Shaping a nanobody against a bacterial lipoprotein

The target is a lipoprotein from the Pseudonocardiaceae, or possibly one domain of it.

Target sequence: MAATVALVLAGAPAATAAPESVTKELHIEYGASVFHGTVTFSNRTVTIDGTLHAVGCRFIWGDSYAKSNYLGSGSSKQHCNKNHPIHVPVPADVAGGATLLKVFLDAPGAGQGHTEKWVYRDF

The binder is a nanobody of 124 residues, starting from: QVQLQESGGGLVQAGGSLRLSCTVSGRTLDTGAMGWFRQAAGKGREFVAAMNLDEGNTYHTDSVKGRFTISKDSAKNTMYLQMNSLKPEDTAVYYCAHGKRLGGFYYPERYDNWGQGTQVTVSS

Computed backbone of the complex, before any changes:
């Protein structure tokens, strides 16, 4: 049943030049809504992965930065009153990628409020 | 350079309908977010509806849900707001907006380009 094909790359030099991604844990609450998951800093992307327990209607979204320079943004769909798996890619298309992701667990609409967390790649 | 032009506003009786148009020039309507906001006299801009152009998802503020529908026609490079069952409290200047940022589309500061606005007046 397992169709595992072992691919042998004979004679290839060691692939040590590609930096490893950096994964940080993320816990963020807004009222009774909770996100548990990770933020993964890759070469040109930052990805939010995890589970959102939504009480009310919520978005989880983020803005990526290299130091103080804005790079890109990404957002989940709206989720209401359920647990939902979250996968939000955020562009970070510069050499070395992002050093900061600002993450928002947000209620839609002006004056509704949110929780904001800053996730640093190197701290 | 991106420019936005609203049209379709006017005076309408309560319970009536209008369709607003937002024609975009300088780019195609294929990435980022498009939104409708409104401003009643003496108030700040209020979020009405938005579309994620990348995925086509739409969102409406609660007070217009079921009455207003945001849509687009990519061939005409135009976004629409169909407004049904209009109420006097819908009276405002309506603005369309475009921004490259995703997420937080209900905050006006997330948008980069704004139209000049079109007046909608709903009489009782």
């Amino acid at each position: 049943m397992a169709a595992t094909v072992a691919l042998v790359l004979a004679g290839a030099p060691a692939a040590t030049a590609a930096p490893e991604s950096v994964t940080k844990e993320l816990h963020i609450e807004y009222g009774a809504s909770v996100f548990h998951g990770t933020v993964t800093f890759s070469n040109r992307t930052v990805t939010i992965d995890g589970t959102l327990h939504a009480v009310g209607c919520r978005f989880i979204w983020g803005d990526s930065y290299a130091k103080s320079n804005y790079l890109g943004s990404g957002s989940s769909k709206q989720h209401c009153n359920k647990n939902h798996p979250i996968h939000v890619p955020v562009p970070a298309d510069v050499a070395g990628g992002a050093t900061l992701l600002k993450v928002f667990l947000d209620a839609p609409g002006a004056g509704q409020g949110h929780t904001e967390k800053w996730v640093y790649r190197d701290f | 350079q991106v420019q936005l032009q609203e049209s379709g506003g006017g005076l309408v009786q309560a319970g009536g309908s209008l369709r607003l148009s937002c024609t975009v020039s300088g780019r195609t309507l294929d990435t980022g977010a498009m939104g409708w906001f409104r401003q009643a006299a003496g108030k700040g801009r209020e979020f009405v509806a938005a579309m994620n152009l990348d995925e086509g998802n739409t969102y409406h503020t609660d007070s217009v849900k079921g009455r207003f529908t945001i849509s687009k026609d990519s061939a005409k490079n135009t976004m629409y707001l169909q407004m049904n069952s209009l109420k006097p409290e819908d009276t405002a200047v309506y603005y369309c907006a475009h921004g490259k940022r995703l997420g937080g589309f209900y905050y006006p500061e997330r948008y980069d380009n704004w139209g000049q606005g079109t007046q909608v007046t709903v009489s009782s």

The site on the target spans strands bearing Phe59, Trp61, Asp63, Tyr70, Ser73, Asp106 and His114, along with loops bearing Lys77, Gln78 and Ala107 to Gly109. The nanobody meets it with its CDR2 and CDR3 loops. Numbering runs sequentially along each chain and follows no antibody scheme. Every structure and every effect on binding described here comes from computation, not experiment.

1. Problem: In CDR3, the binder's Tyr106 lies against the target's Phe59, Asp106, Pro108 and Gly109, and hydrogen-bonds to that aspartate. How does Y106W compare with the starting design? Solution: The mutant scores above it and becomes the current lead. Tryptophan gives up the hydrogen bond but keeps the packing and extends it to the target's Ala107, while the binder's Tyr107 now rests on the target's Trp61. The broader ring probably covers this patch more fully.

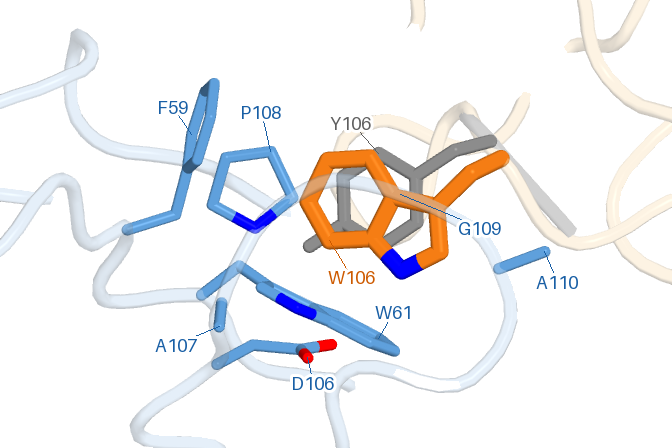
Y106W, with the old side chain in gray, the new one in orange and target residues, including Phe59, Trp61 and Asp106 to Ala110, in blue. Each close-up shows one of several predicted models, with close polar atoms joined by dashes; the text goes by what most predictions agree on, which may be fewer bonds.

2. Problem: The binder's Glu55 in CDR2 only grazes the target's Lys77, and its Phe105 in CDR3 sits against the target's Phe59. What does E55D/F105Y do? Solution: It ranks higher than the current lead, and both swaps are carried forward. Asp55 makes no lasting contact with the target, and Tyr105 meets Phe59 just as phenylalanine did. These contacts do not explain the gain, and neither swap can take the credit alone.

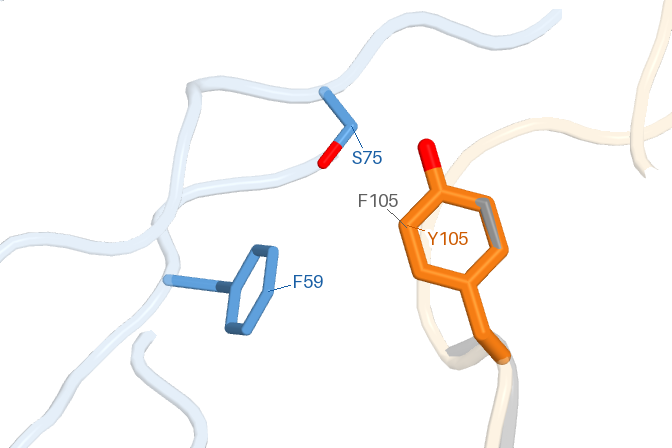
F105Y beside the target's Phe59 and Ser75.

3. Problem: The binder's Tyr59 in CDR2 rests on the target's Phe59 and Gln78, while its Gly103 in CDR3 brushes the target's Trp61 and Ser75. Where does Y59S/G103M rank? Solution: Far lower than the current lead, and no reliable pose emerges. Serine may offer too little surface for packing, or methionine may crowd a spot that had no side chain. The two effects cannot be separated here.

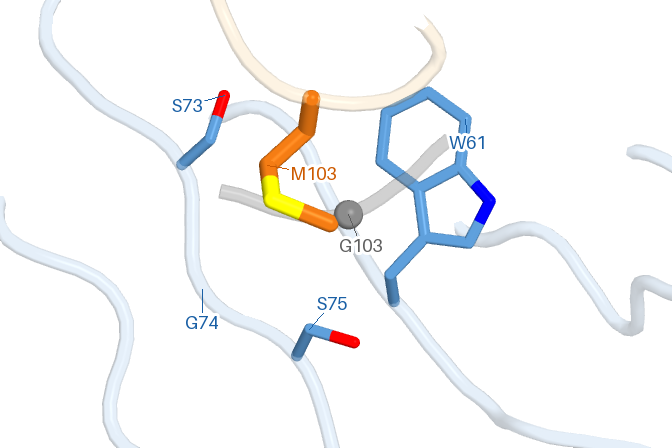
G103M with the target's Trp61 and Ser73 to Ser75.

4. Problem: In CDR3, the binder's Tyr107 leans on the target's Trp61 and Asp106 and hydrogen-bonds to Asp106 and His114. Can Y107N do the same job? Solution: This mutant is expected to be a weaker binder than the current lead. Asn107 holds no consistent contact with the target. Its amide can form hydrogen bonds, but it is probably too short to reach these partners and has no ring to lay against Trp61.

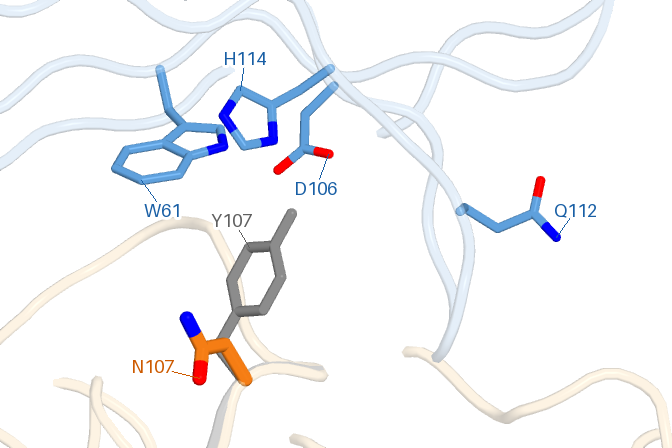
Y107N near the target's Trp61, Asp106 and His114.

5. Problem: Y107F keeps the ring that the binder's Tyr107 sets against the target's Trp61 and Asp106, and removes the hydroxyl available to Asp106 and His114. How does it fare? Solution: It scores below the current lead. The hydrogen bonds vanish, and Phe107 only skims all three target residues. Together with the asparagine mutant, this suggests that the position needs a polar tip held at the full reach of a ring.

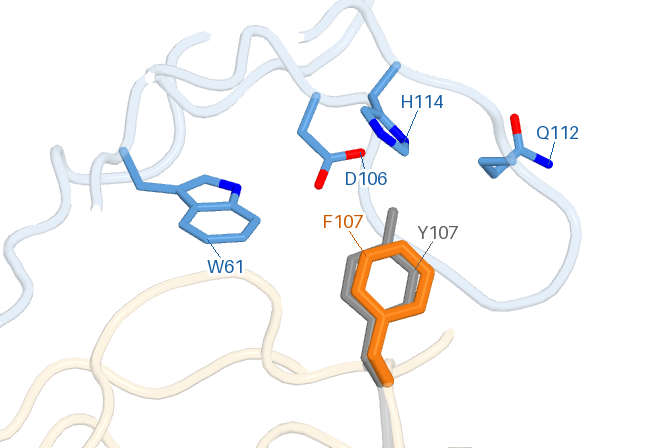
Y107F near the target's Trp61, Asp106 and His114.

6. Problem: The binder's Trp106 covers the target's Phe59 and Asp106 to Gly109. What happens when W106K puts a flexible, positive side chain there? Solution: The mutant ranks about level with the current lead, which keeps its tryptophan. Lys106 forms a salt bridge with the target's Asp106 and hydrogen-bonds to the backbone of its Ala107, Gln112 and Gly113. The binder's Thr61 and Tyr105 gain hydrogen bonds to the target's Ala110 backbone and Ser75, respectively. Meanwhile the binder's Tyr107 loses the target's Trp61 and Asp106 and settles against His114. The new polar contacts seem to offset what is lost.

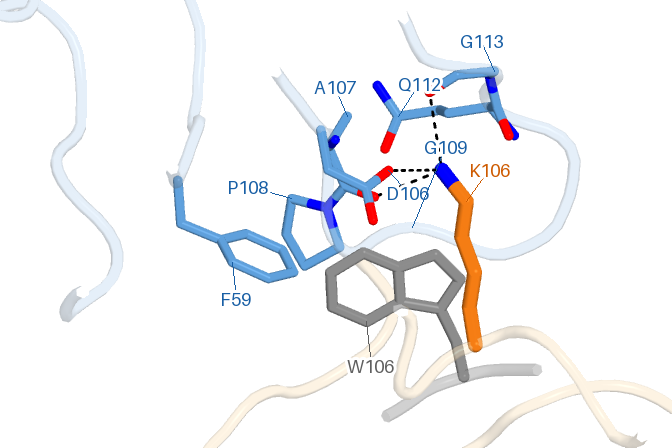
W106K among the target's Phe59, Asp106 to Gly109, Gln112 and Gly113.

7. Problem: In CDR3, the binder's Arg110 lies on the target's Trp61 and forms a salt bridge with its Asp63. R110K preserves the charge, so how does it score? Solution: Far below the current lead. Lys110 retains both contacts, although the binder's Arg101 loses a salt bridge it had formed with Asp63. The contacts alone hardly explain so large a drop. Arginine's flat guanidinium group may suit a tryptophan ring and a neighbouring carboxylate better than lysine's compact amine does.

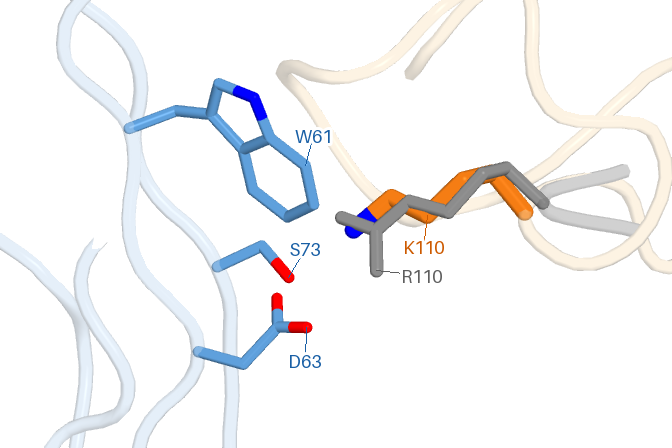
R110K with the target's Trp61, Asp63 and Ser73.

8. Problem: The binder's Tyr105 and Trp106 both touch the target's Phe59, and the tryptophan also spans its Asp106 to Gly109. What follows from Y105I/W106D? Solution: The mutant is expected to be a much weaker binder than the current lead, and it adopts a different pose. Ile105 lies against the target's Gly109, with a hydrogen bond between their backbones. The new aspartate touches the target's Ala110 and hydrogen-bonds to its Gly111 backbone. Losing both rings, or bringing a negative charge near the target's Asp106, could be responsible.

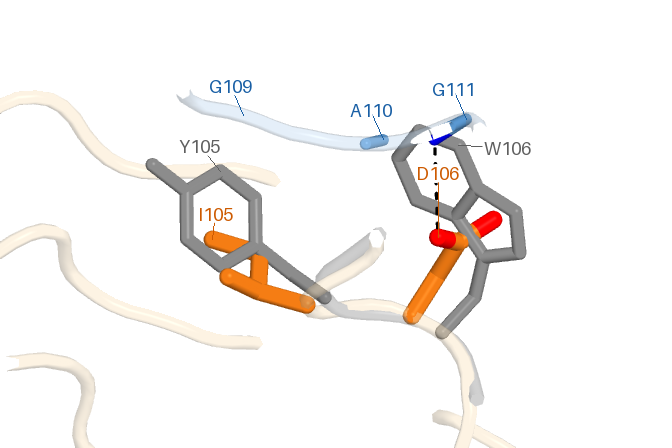
Y105I/W106D by the target's Gly109 to Gly111, with the old binder laid onto the new pose.

9. Problem: Between them, the binder's Trp106 and Tyr107 engage the target's Phe59, Trp61, Asp106 to Gly109 and His114. How does W106F/Y107D compare? Solution: It ranks far lower than the current lead. The pose shifts, and neither new residue stays in contact with the target. The binder's Arg101 also loses the target's Asp63, and its Leu102 leaves the target's Gly74. Replacing Tyr107 is already costly on its own, and an acid there may be repelled by the target's Asp106, but each swap's share is unknown.

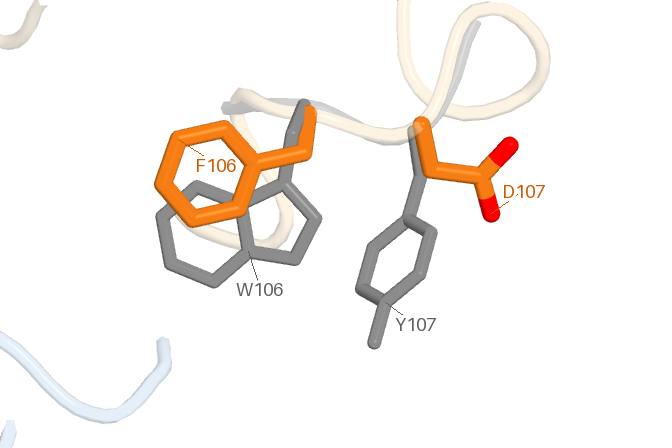
W106F/Y107D, with the old binder laid onto the new pose and no target residue close enough to draw.

10. Problem: The binder's Tyr59 contacts the target's Phe59 and Gln78. What is the effect of Y59D? Solution: The mutant scores far below the current lead. Asp59 still touches the target's Phe59 but loses Gln78. The binder's Tyr105 slips off that phenylalanine, while its Leu102 gains contact with the target's Ser73. A carboxylate is costly to strip of water, which likely makes it a poor neighbour for this nonpolar ring.

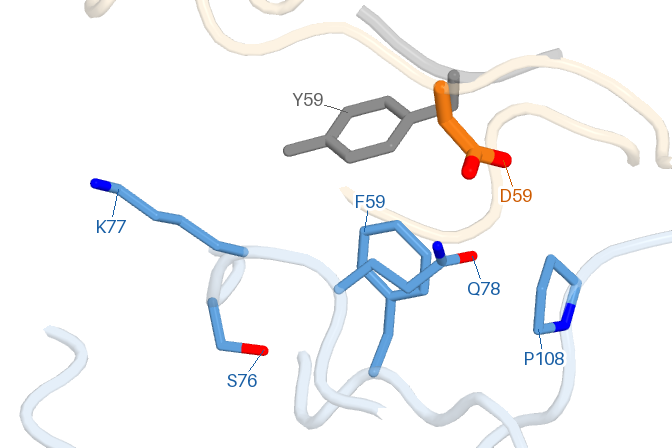
Y59D facing the target's Phe59, Gln78 and Pro108.

11. Problem: In CDR2, the binder's Asn57 rests against the target's Lys77. Does N57S change the picture? Solution: The score is essentially unchanged, and the current lead keeps asparagine. Ser57 touches Lys77 too, so either small polar side chain appears adequate.

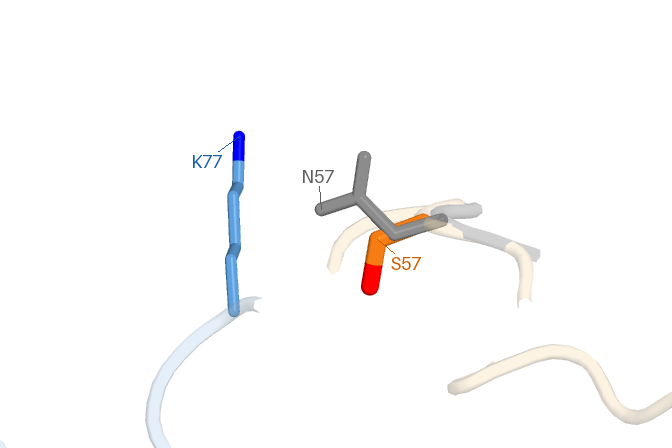
N57S next to the target's Lys77.

12. Problem: In CDR3, the binder's Arg101 forms a salt bridge with the target's Asp63 and lies along its Tyr70. How does R101K fare? Solution: It ranks about even with the current lead and is not carried forward. Lys101 keeps Tyr70 but drops the salt bridge. That bridge therefore seems dispensable, perhaps because the binder's Arg110 also pairs with Asp63, and its loss is unlikely to account for the R110K result.

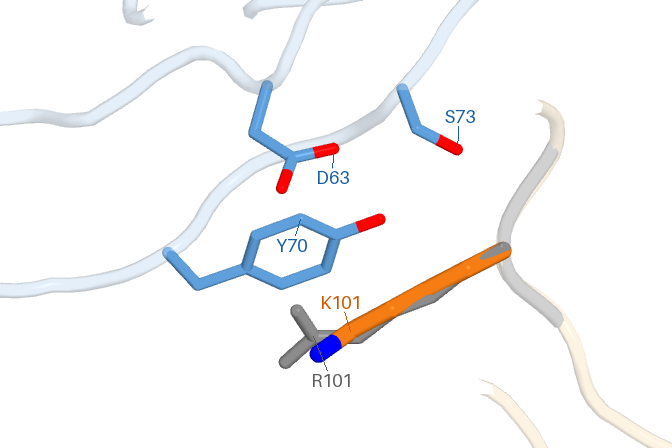
R101K with the target's Asp63, Tyr70 and Ser73.

13. Problem: Y59V replaces the binder's Tyr59, which lies on the target's Phe59 and Gln78, with a small, branched, nonpolar residue. Where does it rank? Solution: Higher than the current lead, so valine is carried forward. Val59 keeps the target's Phe59 and trades Gln78 for Pro108. Since aspartate does badly here, the gain probably comes from a compact hydrophobic fit between those two nonpolar rings, and not from smaller size alone.

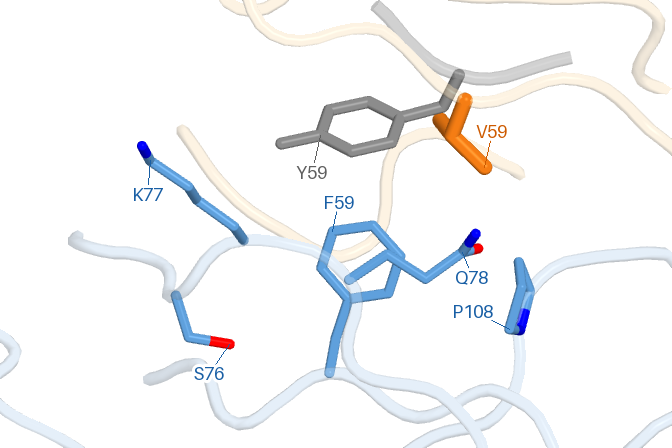
Y59V facing the target's Phe59, Gln78 and Pro108.

14. Problem: In CDR3, the binder's Gly104 makes only glancing contact with the target's Trp61. What does G104V do? Solution: The mutant is expected to be a far weaker binder than the current lead, and it has no dependable placement on the target. With no contacts to inspect, one can only suppose that valine lacks room or that the loop needs a backbone shape favored by glycine.

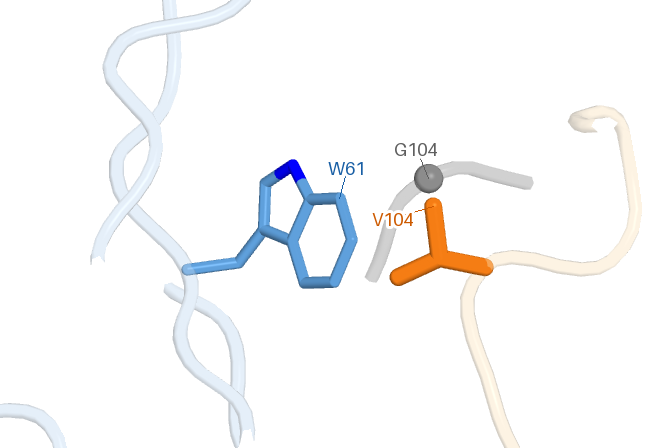
G104V beside the target's Trp61.

15. Problem: R110S exchanges the binder's Arg110, partner of the target's Trp61 and Asp63, for a short, neutral residue. How does it score? Solution: Far below the current lead, with no trustworthy pose. Serine presumably has neither the reach nor the charge for those partners. Since lysine also does poorly, the position appears to call for arginine itself.

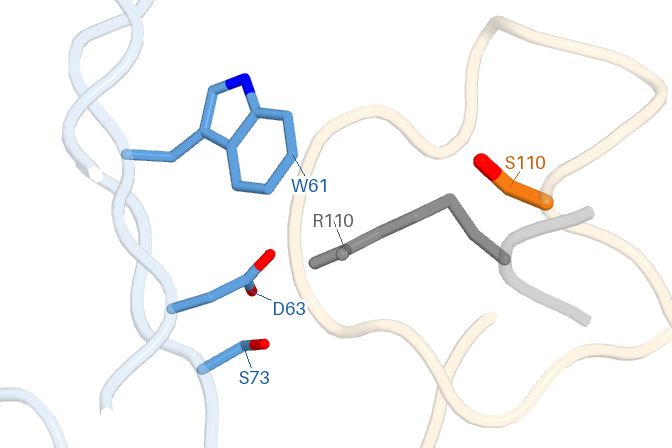
R110S with the target's Trp61, Asp63 and Ser73.

The best design overall carries E55D/Y59V/F105Y/Y106W. It ranks far higher than the start, and its interface is predicted with confidence. In it, the binder's Trp106 also hydrogen-bonds to the backbone of the target's Ala107.

Final sequence: QVQLQESGGGLVQAGGSLRLSCTVSGRTLDTGAMGWFRQAAGKGREFVAAMNLDDGNTVHTDSVKGRFTISKDSAKNTMYLQMNSLKPEDTAVYYCAHGKRLGGYWYPERYDNWGQGTQVTVSS

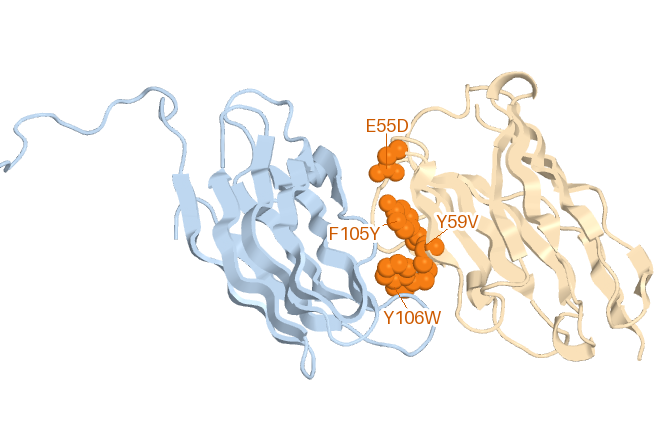
The whole final complex, with the target in pale blue, the binder in pale orange and the side chains that differ from the start as orange spheres.

What, then, does this target want? The predictions favor an interface carried mainly by CDR3, with arginine at binder position 110 against the target's Trp61 and Asp63, and tyrosine at 107 reaching the target's Asp106 and His114. At binder position 106 they favor tryptophan spread over the target's Phe59 and the loop around Pro108, although lysine does about as well through polar contacts. A compact hydrophobic residue suits binder position 59, and the best design keeps an aromatic ring at 105, both against the target's Phe59. Binder positions 57 and 101 tolerate the conservative swaps tried.

The predictions argue against replacing the binder's Arg110, even with lysine, removing the hydroxyl of its Tyr107, putting valine in place of its Gly104, or placing an acid at its position 59. Bulk at binder position 103 and acids at 106 or 107 also look risky, though they are tested only alongside other swaps.